Engineer: The target is a phi13-family phage major tail protein from Clostridium: MAEARKKQGCRSCMVAFWNEEGTEFLAPEPIKDLEELQYQYTYAEGNNYADNVQNIYVKKPTGANITLTFSDIKSKLAAKMLGKKNKKGGTTTNVKDQPPRVAILFQETYSDGSYENKVFYNVKLSMDENSNKTAGENIEFTSKTITGRALPFSNGTVDGDIDFSLDSADPDVDTNKLQKFFEKVRFLDEEVA

The starting binder is a nanobody: QVQLVETGGGLVQPGGSLRLSCTASGFSIGYGSMNWVRQAPGKGLEWLSRIASMRGITKYADSVKGRFTISRDNAKNTLYLQMNSLQPDDTAVYFCARVEYDPNKKRLAVDSWGQGTQVTVSS

Predicted starting complex, target first:
């Protein structure tokens, strides 16, 4: 049996905001201060019974937990992702701060040189105030973390999609959409020239 | 399985230089937050430097800034620490470490350590 390729990590991370009307995504912007992106899908689990059949294990995706690790969270982009005001290098923490819904785009790379281009469509982020605490052994790291949830997304084009991805190792992959993945938020049924 | 192996320690005179190496297996060193940490005799662990997976962002503790340089060679899967202008208080066991967010603990944590390499600086 051939060994499965191993995930190595994420790169090329970008964020896309909505226009003011909330009707479409704006062009993705690079997250330049980002050191690392991690994610983990979440599931609802249950057992189902059918006539003359024993328990059937069912695992349905509900979303994903996302973690962004930054070298510094002082940029205008980081403040915008958290729904904070930023003016001339100053920021505030306000009881009315509302993080916007954003799309997060990135590339996940694998041991064989292949990659997956991915987007989570509907992500809300928040600051993890405990992100600077000493990691075991009383070592203090200077990195900051922002965590969030990717939830199902629906619009006139998609219904209930958490994410979309294109795998460079798939021989049938839409190569135009793969190559142009980071120019805008892409959808499965979208035609790309 | 993840393994980290440090080499390049030794005895050096004050003002001297050493280059430490950390060879990784089980993951690609270009994709992970790689760190150097040291432990001097009778003291706790001290974080020294980090190189991030994305865009090669580097950070240094004030105690080593300007004297130490972190780098990596992705083709050899090896992390480096160039140490210049060494002084007796740099004497320690030096470890490389991979740090990632631990979702169960909700904080950054070391998920892999090397066994360390001894650096001794004496006149």
């Amino acid at each position: 049996m051939a060994e499965a390729r191993k995930k190595q990590g994420c790169r090329s991370c970008m964020v896309a905001f909505w226009n003011e009307e909330g009707t479409e995504f704006l062009a993705p912007e690079p997250i330049k201060d980002l050191e690392e992106l991690q994610y983990q899908y979440t599931y609802a689990e249950g057992n189902n019974y059918a006539d003359n059949v024993q328990n059937i294990y069912v695992k349905k995706p509900t979303g994903a937990n996302i973690t962004l690790t930054f070298s510094d969270i002082k940029s205008k982009l980081a403040a915008k992702m958290l729904g904070k005001k930023n003016k001339k290098g100053g920021t505030t923490t306000n009881v009315k701060d509302q993080p916007p819904r954003v799309a997060i785009l990135f590339q996940e790379t694998y041991s064989d040189g292949s990659y997956e281009n991915k987007v989570f469509y509907n992500v809300k982020l928040s600051m993890d105030e405990n992100s600077n605490k000493t990691a075991g052994e009383n070592i203090e790291f200077t990195s900051k973390t922002i965590t969030g949830r990717a939830l199902p997304f629906s619009n006139g084009t998609v219904d209930g999609d958490i994410d979309f991805s294109l795998d460079s190792a798939d021989p049938d992959v839409d190569t135009n959409k793969l190559q142009k993945f980071f120019e805008k938020v892409r959808f499965l049924d979208e035609e790309v020239a | 399985q993840v393994q980290l192996v440090e080499t390049g320690g030794g005895l050096v005179q004050p003002g001297g230089s050493l280059r430490l190496s950390c060879t990784a297996s089980g993951f690609s060193i270009g994709y992970g937050s790689m760190n150097w940490v040291r432990q001097a005799p009778g003291k706790g662990l001290e974080w020294l430097s980090r190189i991030a997976s994305m865009r090669g962002i580097t950070k240094y503790a004030d105690s080593v800034k300007g004297r130490f340089t972190i780098s990596r060679d992705n083709a050899k899967n090896t992390l480096y620490l160039q140490m210049n202008s060494l002084q007796p208080d740099d004497t320690a066991v030096y470890f490389c470490a991979r740090v990632e967010y631990d979702p169960n603990k909700k904080r950054l944590a070391v998920d892999s350590w090397g066994q360390g390499t001894q650096v001794t600086v004496s006149s």

How does it sit?

Analyst: All structures and binding outcomes here are computer predictions, not measurements. Numbering is sequential along each chain, with no antibody scheme applied.

The binder's CDR2 lies against target Glu35 and its neighbors, CDR1 rests near target Gln8, and CDR3 crosses the strands carrying target Gln38, Thr67 and Thr147. Framework residues Val37, Leu45, Trp47 and Trp113 cover a target loop bearing the hydrophobic Ile139 and Phe141.

Engineer: What does Arg50Gly do in the binder's CDR2?

Analyst: It is heavily disfavored by the calculation, so the start remains the incumbent. Arg50 forms a salt bridge with target Glu35 and hydrogen bonds with Thr142 and Ser143, linking two stretches of the target. Glycine has no side chain to do either, which probably explains why the mutant cannot be placed reliably.

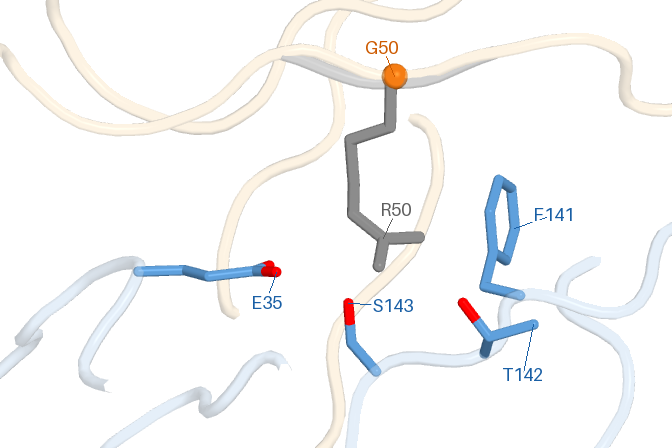
Arg50Gly overlaid on the starting pose, with the old side chain gray, the new residue orange, and target Glu35, Phe141, Thr142 and Ser143 blue. Only one of the repeated predictions is pictured each time, with dashes for its possible hydrogen bonds; the text goes by what most predictions agree on, which may be fewer bonds.

Engineer: And Met54Ile, in the same loop?

Analyst: The modelled interaction gets stronger, and this mutant becomes the incumbent. Isoleucine gives up target Arg11 but keeps the packing around Cys10, Cys13 and Leu34 and the backbone hydrogen bond to Glu35. Binder Ser33 and Ser53 gain hydrogen bonds to target Glu36, whose close approach to the like-charged binder Glu100 disappears. A compact, branched side chain may seat the loop better.

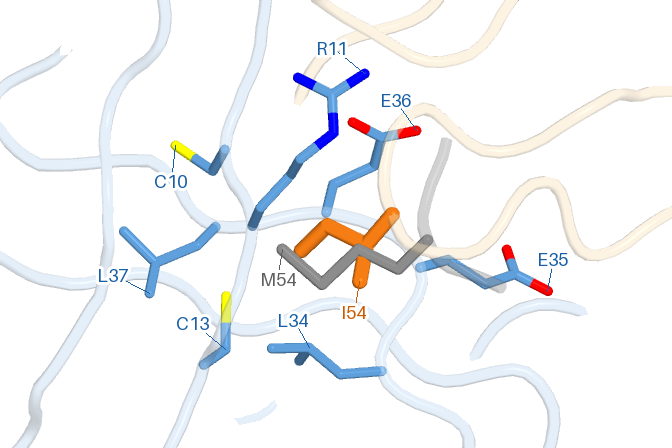
Met54Ile among target Cys10, Arg11, Cys13, Leu34 and Glu35.

Engineer: How does Ile57Lys fare, further along CDR2?

Analyst: Predicted binding weakens, and Ile57 stays. Lysine replaces packing against target Asp33 with a salt bridge, but binder Ser53 loses its hydrogen bonds to target Glu36, and binder Glu100 again nears that acid. The new charge pair apparently fails to repay those costs.

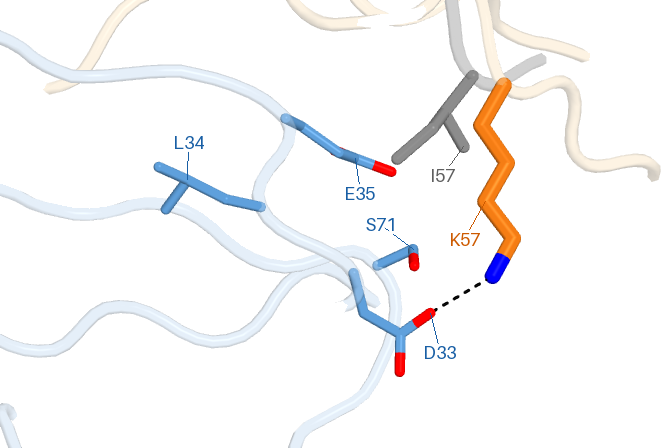
Ile57Lys beside target Asp33, Leu34, Glu35 and Ser71.

Engineer: What about Ile54Phe?

Analyst: The calculation disfavors it, so isoleucine is retained. The ring keeps the backbone bond to target Glu35 and reaches Arg11 and Ser12, but leaves Glu36, while binder Trp113 loses target Glu137. Its bulk may suit this site less well, despite the longer reach.

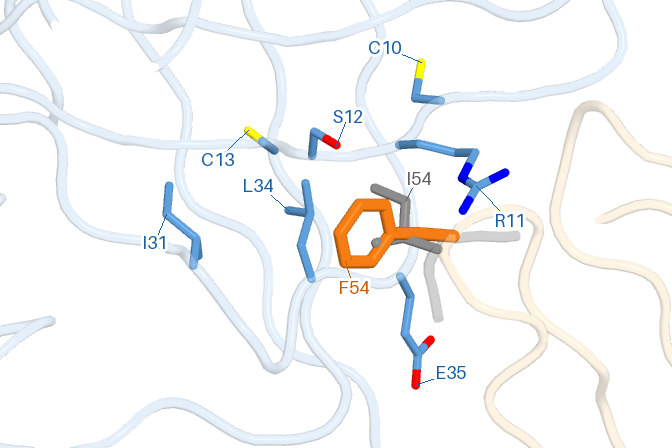
Ile54Phe with target Cys10, Arg11, Ser12, Cys13, Leu34 and Glu35.

Engineer: In CDR3, what comes of Pro103Asp?

Analyst: The prediction is essentially unchanged, and the incumbent stands. Proline only grazes target Gln40, and aspartate only grazes target Asn65, so neither seems to contribute much.

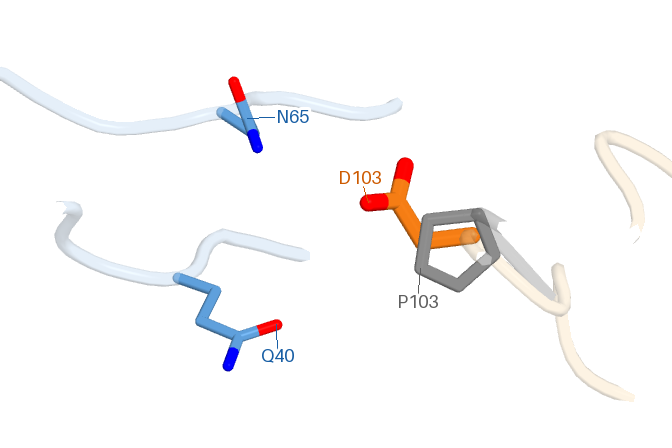
Pro103Asp near target Gln40 and Asn65.

Engineer: Take Ser28Thr and Gly30Arg in CDR1, together with Tyr101Asn in CDR3.

Analyst: The modelled interaction gets much weaker, and none is kept. In the incumbent, Ser28 touches target Gln8, with Gly30 just brushing it. Binder Tyr101 lies across target Thr67, Ser131, Thr145 and Thr147 and hydrogen-bonds to Gln38 and Asp128. Losing that broad ring is a plausible cause, but the mutant has no dependable placement and the three effects cannot be separated.

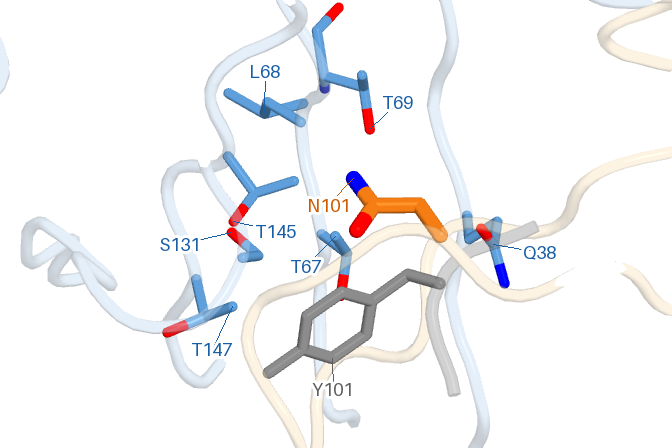
Tyr101Asn overlaid on the incumbent's pose, with target Gln38, Thr67, Thr145 and Thr147.

Engineer: And Gly30Asn and Ser33Asn in CDR1, with Glu100Leu in CDR3?

Analyst: This set is favored by the calculation, and all three carry forward. Binder Asn30 packs against target Gln8 and hydrogen-bonds to its backbone, where glycine hardly made contact. Binder Asn33 trades serine's contacts with target Glu36 for a hydrogen bond to Glu35. Binder Leu100 rests on target Glu36 and Gln38, replacing an acid that made little contact in an already acidic neighborhood. Each is chemically reasonable, but none can be credited alone.

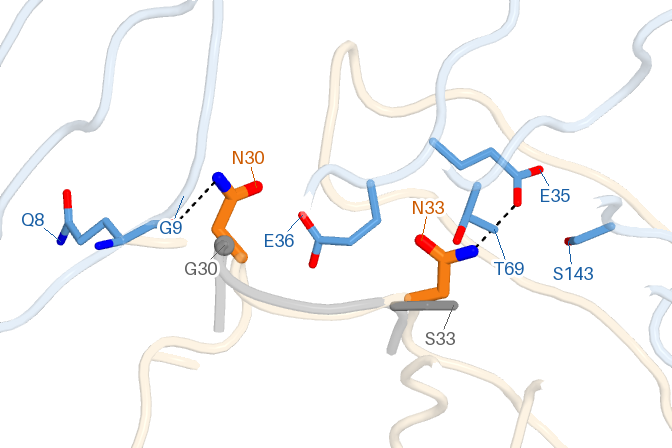
Ser33Asn and Gly30Asn with target Gln8, Gly9, Glu35 and Glu36.

Engineer: What does Ser28Tyr do in CDR1?

Analyst: It comes out about level, so Ser28 remains. Tyrosine keeps the contact with target Gln8 and adds Ser111. Elsewhere, binder Leu45 loses target Glu137 and binder Ile54 loses target Cys10, so gains and losses may cancel.

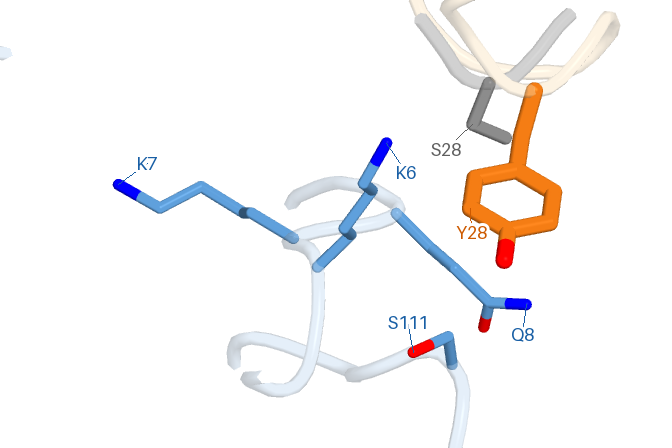
Ser28Tyr beside target Lys6, Lys7, Gln8 and Ser111.

Engineer: How about Pro103Phe in CDR3?

Analyst: Predicted binding strengthens, giving a new incumbent. Proline has no stable contact here, whereas phenylalanine lies across target Gln38, Tyr39, Gln40, Asn65 and Thr67. A few contacts lapse, including binder Leu100 with target Glu36. Since aspartate made no difference at this position, the benefit probably comes from a flat ring covering the strands, more than from removing proline.

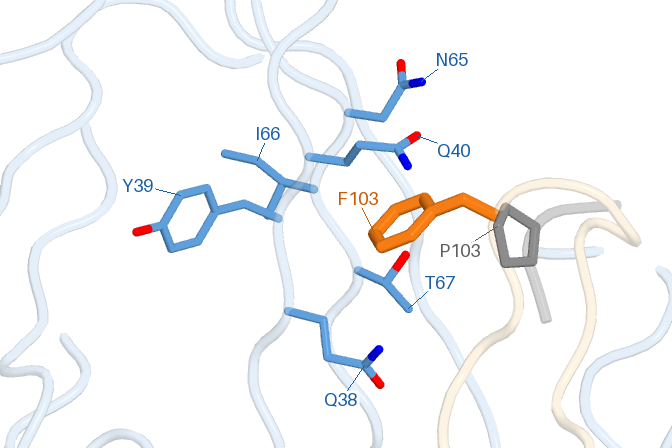
Pro103Phe with target Gln38, Tyr39, Gln40, Asn65 and Thr67.

Engineer: What does Ile54Phe do on this background?

Analyst: Again the modelled interaction gets weaker, and Ile54 stays. Phenylalanine picks up target Arg11, Ser12 and Cys13 while losing Glu36. The same result on two backgrounds suggests a local preference for isoleucine's shape.

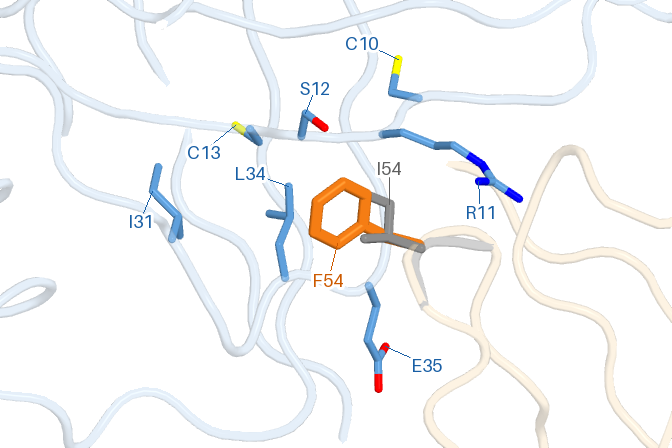
Ile54Phe among target Cys10, Arg11, Ser12, Cys13, Leu34 and Glu35.

Engineer: And Ile57Phe in CDR2?

Analyst: The calculation shows no real preference, leaving Ile57 in place. Both side chains rest against target Asp33, and the ring finds no new partner. Given the lysine result, nonpolar packing seems sufficient here, with no reward for extra size.

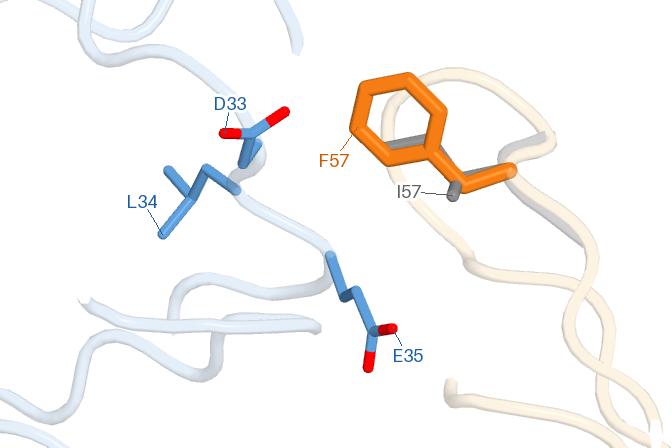
Ile57Phe next to target Asp33, Leu34 and Glu35.

Engineer: What of Asn30Gln in CDR1, with Tyr101Gln and Lys105Tyr in CDR3?

Analyst: The combination is strongly disfavored by the calculation and is dropped. Beforehand, binder Asn30 touches target Gln8, binder Tyr101 covers target Thr67 and Thr147, and binder Lys105 has no consistent partner. The mutant's position is too uncertain to assign new contacts. Suspicion again falls on losing Tyr101, though that mutation is not isolated.

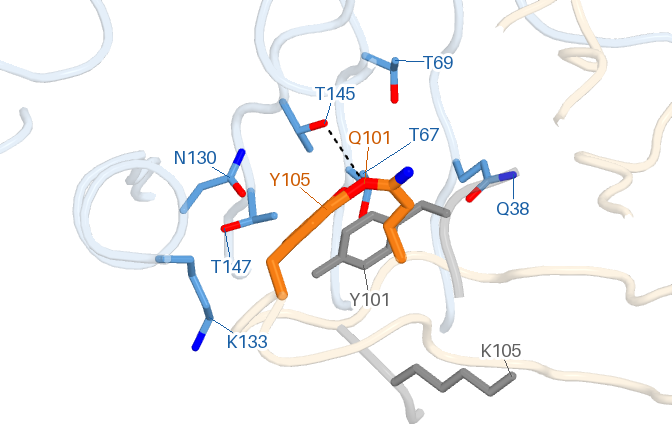
Tyr101Gln and Lys105Tyr with target Gln38, Thr67, Asn130, Lys133 and Thr147.

Engineer: How does Tyr31Arg fare in CDR1?

Analyst: Predicted binding holds about steady, and Tyr31 is kept. Arginine packs against target Lys7 and Gln8 as tyrosine does and adds a backbone hydrogen bond to Gln8, while binder Asn30 loses its packing there. Arginine's long hydrocarbon stem may stand in for the ring.

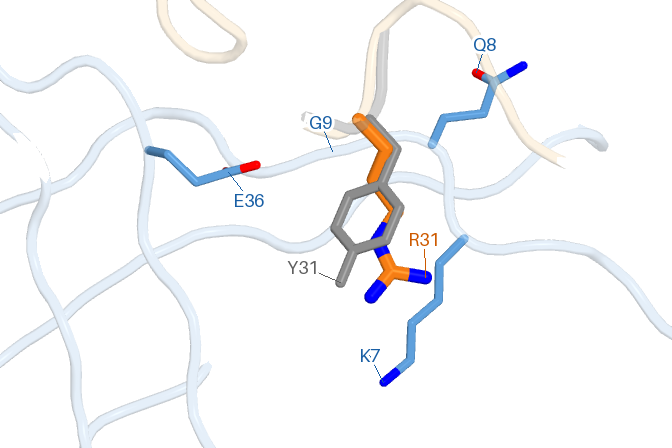
Tyr31Arg near target Lys7, Gln8, Gly9 and Glu36.

Engineer: Suppose Tyr31Arg comes with its neighbor Gly32Asp, and Ser53Ile in CDR2.

Analyst: The modelled interaction becomes far weaker, so the incumbent holds. Binder Arg31 retains the packing at target Lys7 and Gln8, but binder Asp32 puts a negative charge beside target Glu36, which glycine only skimmed. Binder Ile53 touches target Gly9 and Arg11, losing serine's hydrogen bonds to Glu36 and the Glu35 backbone. As Tyr31Arg alone is neutral, repulsion, lost bonds or both are the likely causes.

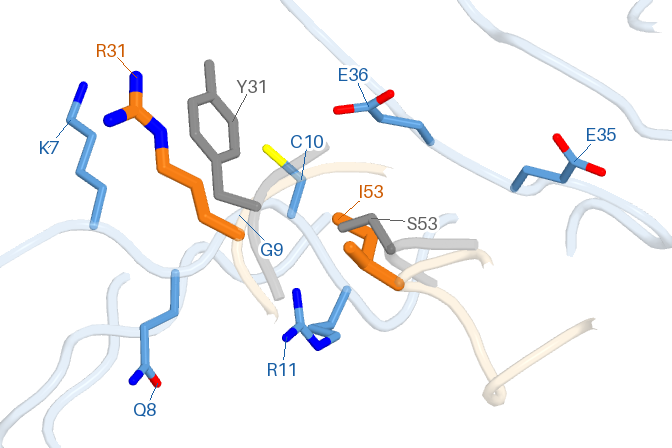
Ser53Ile and Tyr31Arg with target Lys7, Gln8, Gly9, Arg11, Glu35 and Glu36.

Engineer: And Ser53Ala in CDR2, with Tyr101Arg and Ala109Asp in CDR3?

Analyst: The calculation disfavors them by a wide margin, and none carries forward. Alanine lacks the Ser53 hydroxyl that can bond to target Glu36, arginine replaces the ring over target Thr67 and Thr147, and aspartate adds charge where binder Ala109 scarcely reaches target Thr134. No trustworthy arrangement emerges, so contacts cannot apportion the blame.

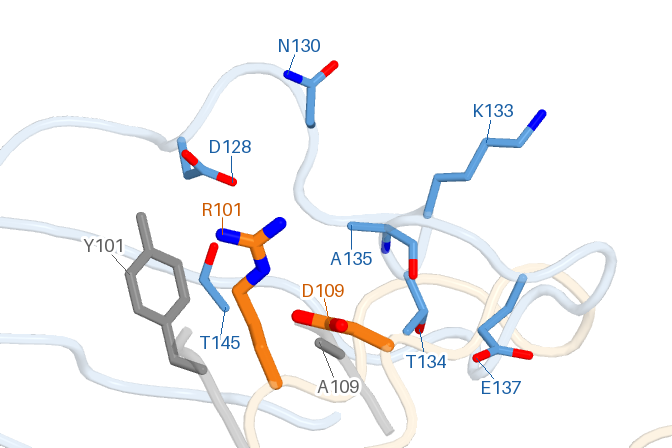
Tyr101Arg and Ala109Asp overlaid on the incumbent's pose, with target Asp128, Thr134, Glu137 and Thr145.

Engineer: Which design ranks highest overall?

Analyst: The one carrying Gly30Asn, Ser33Asn, Met54Ile, Glu100Leu and Pro103Phe. The calculation favors it greatly over the start, and its interface is predicted with confidence.

Its sequence is: QVQLVETGGGLVQPGGSLRLSCTASGFSINYGNMNWVRQAPGKGLEWLSRIASIRGITKYADSVKGRFTISRDNAKNTLYLQMNSLQPDDTAVYFCARVLYDFNKKRLAVDSWGQGTQVTVSS

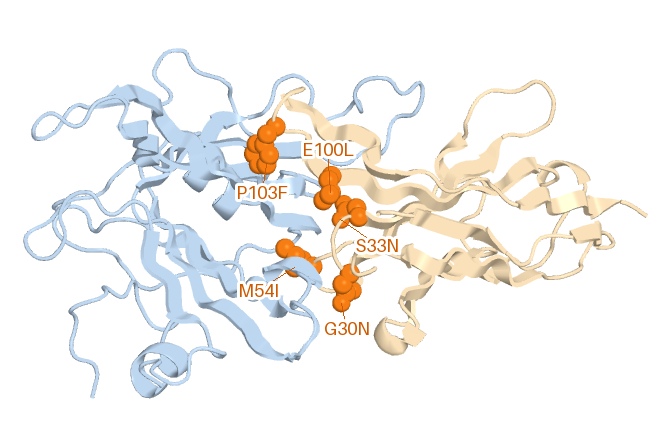
The whole final complex, with the target pale blue, the binder pale orange and the side chains that differ from the start as orange spheres.

Engineer: What does this target want from a binder?

Analyst: The predictions favor polar partners for target Glu35 and Glu36: binder Arg50 for the salt bridge, with Asn33 and Ser53 supplying hydrogen bonds. Nearby, they prefer compact isoleucine at binder position 54 and a nonpolar residue at 57. Over the target's strands they favor an aromatic ring at binder position 103 and probably at 101, although Tyr101 changes only in combinations. Binder Asn30, Asn33 and Leu100 are supported as a set. The hydrophobic framework covers target Ile139 and Phe141, though no mutant probes it, while binder positions 28 and 31 tolerate the single substitutions tried.

The predictions argue against removing binder Arg50, or placing phenylalanine at 54 or lysine at 57. Less directly, they warn against replacing Tyr101 or Ser53, and against bringing an acidic side chain close to target Glu36.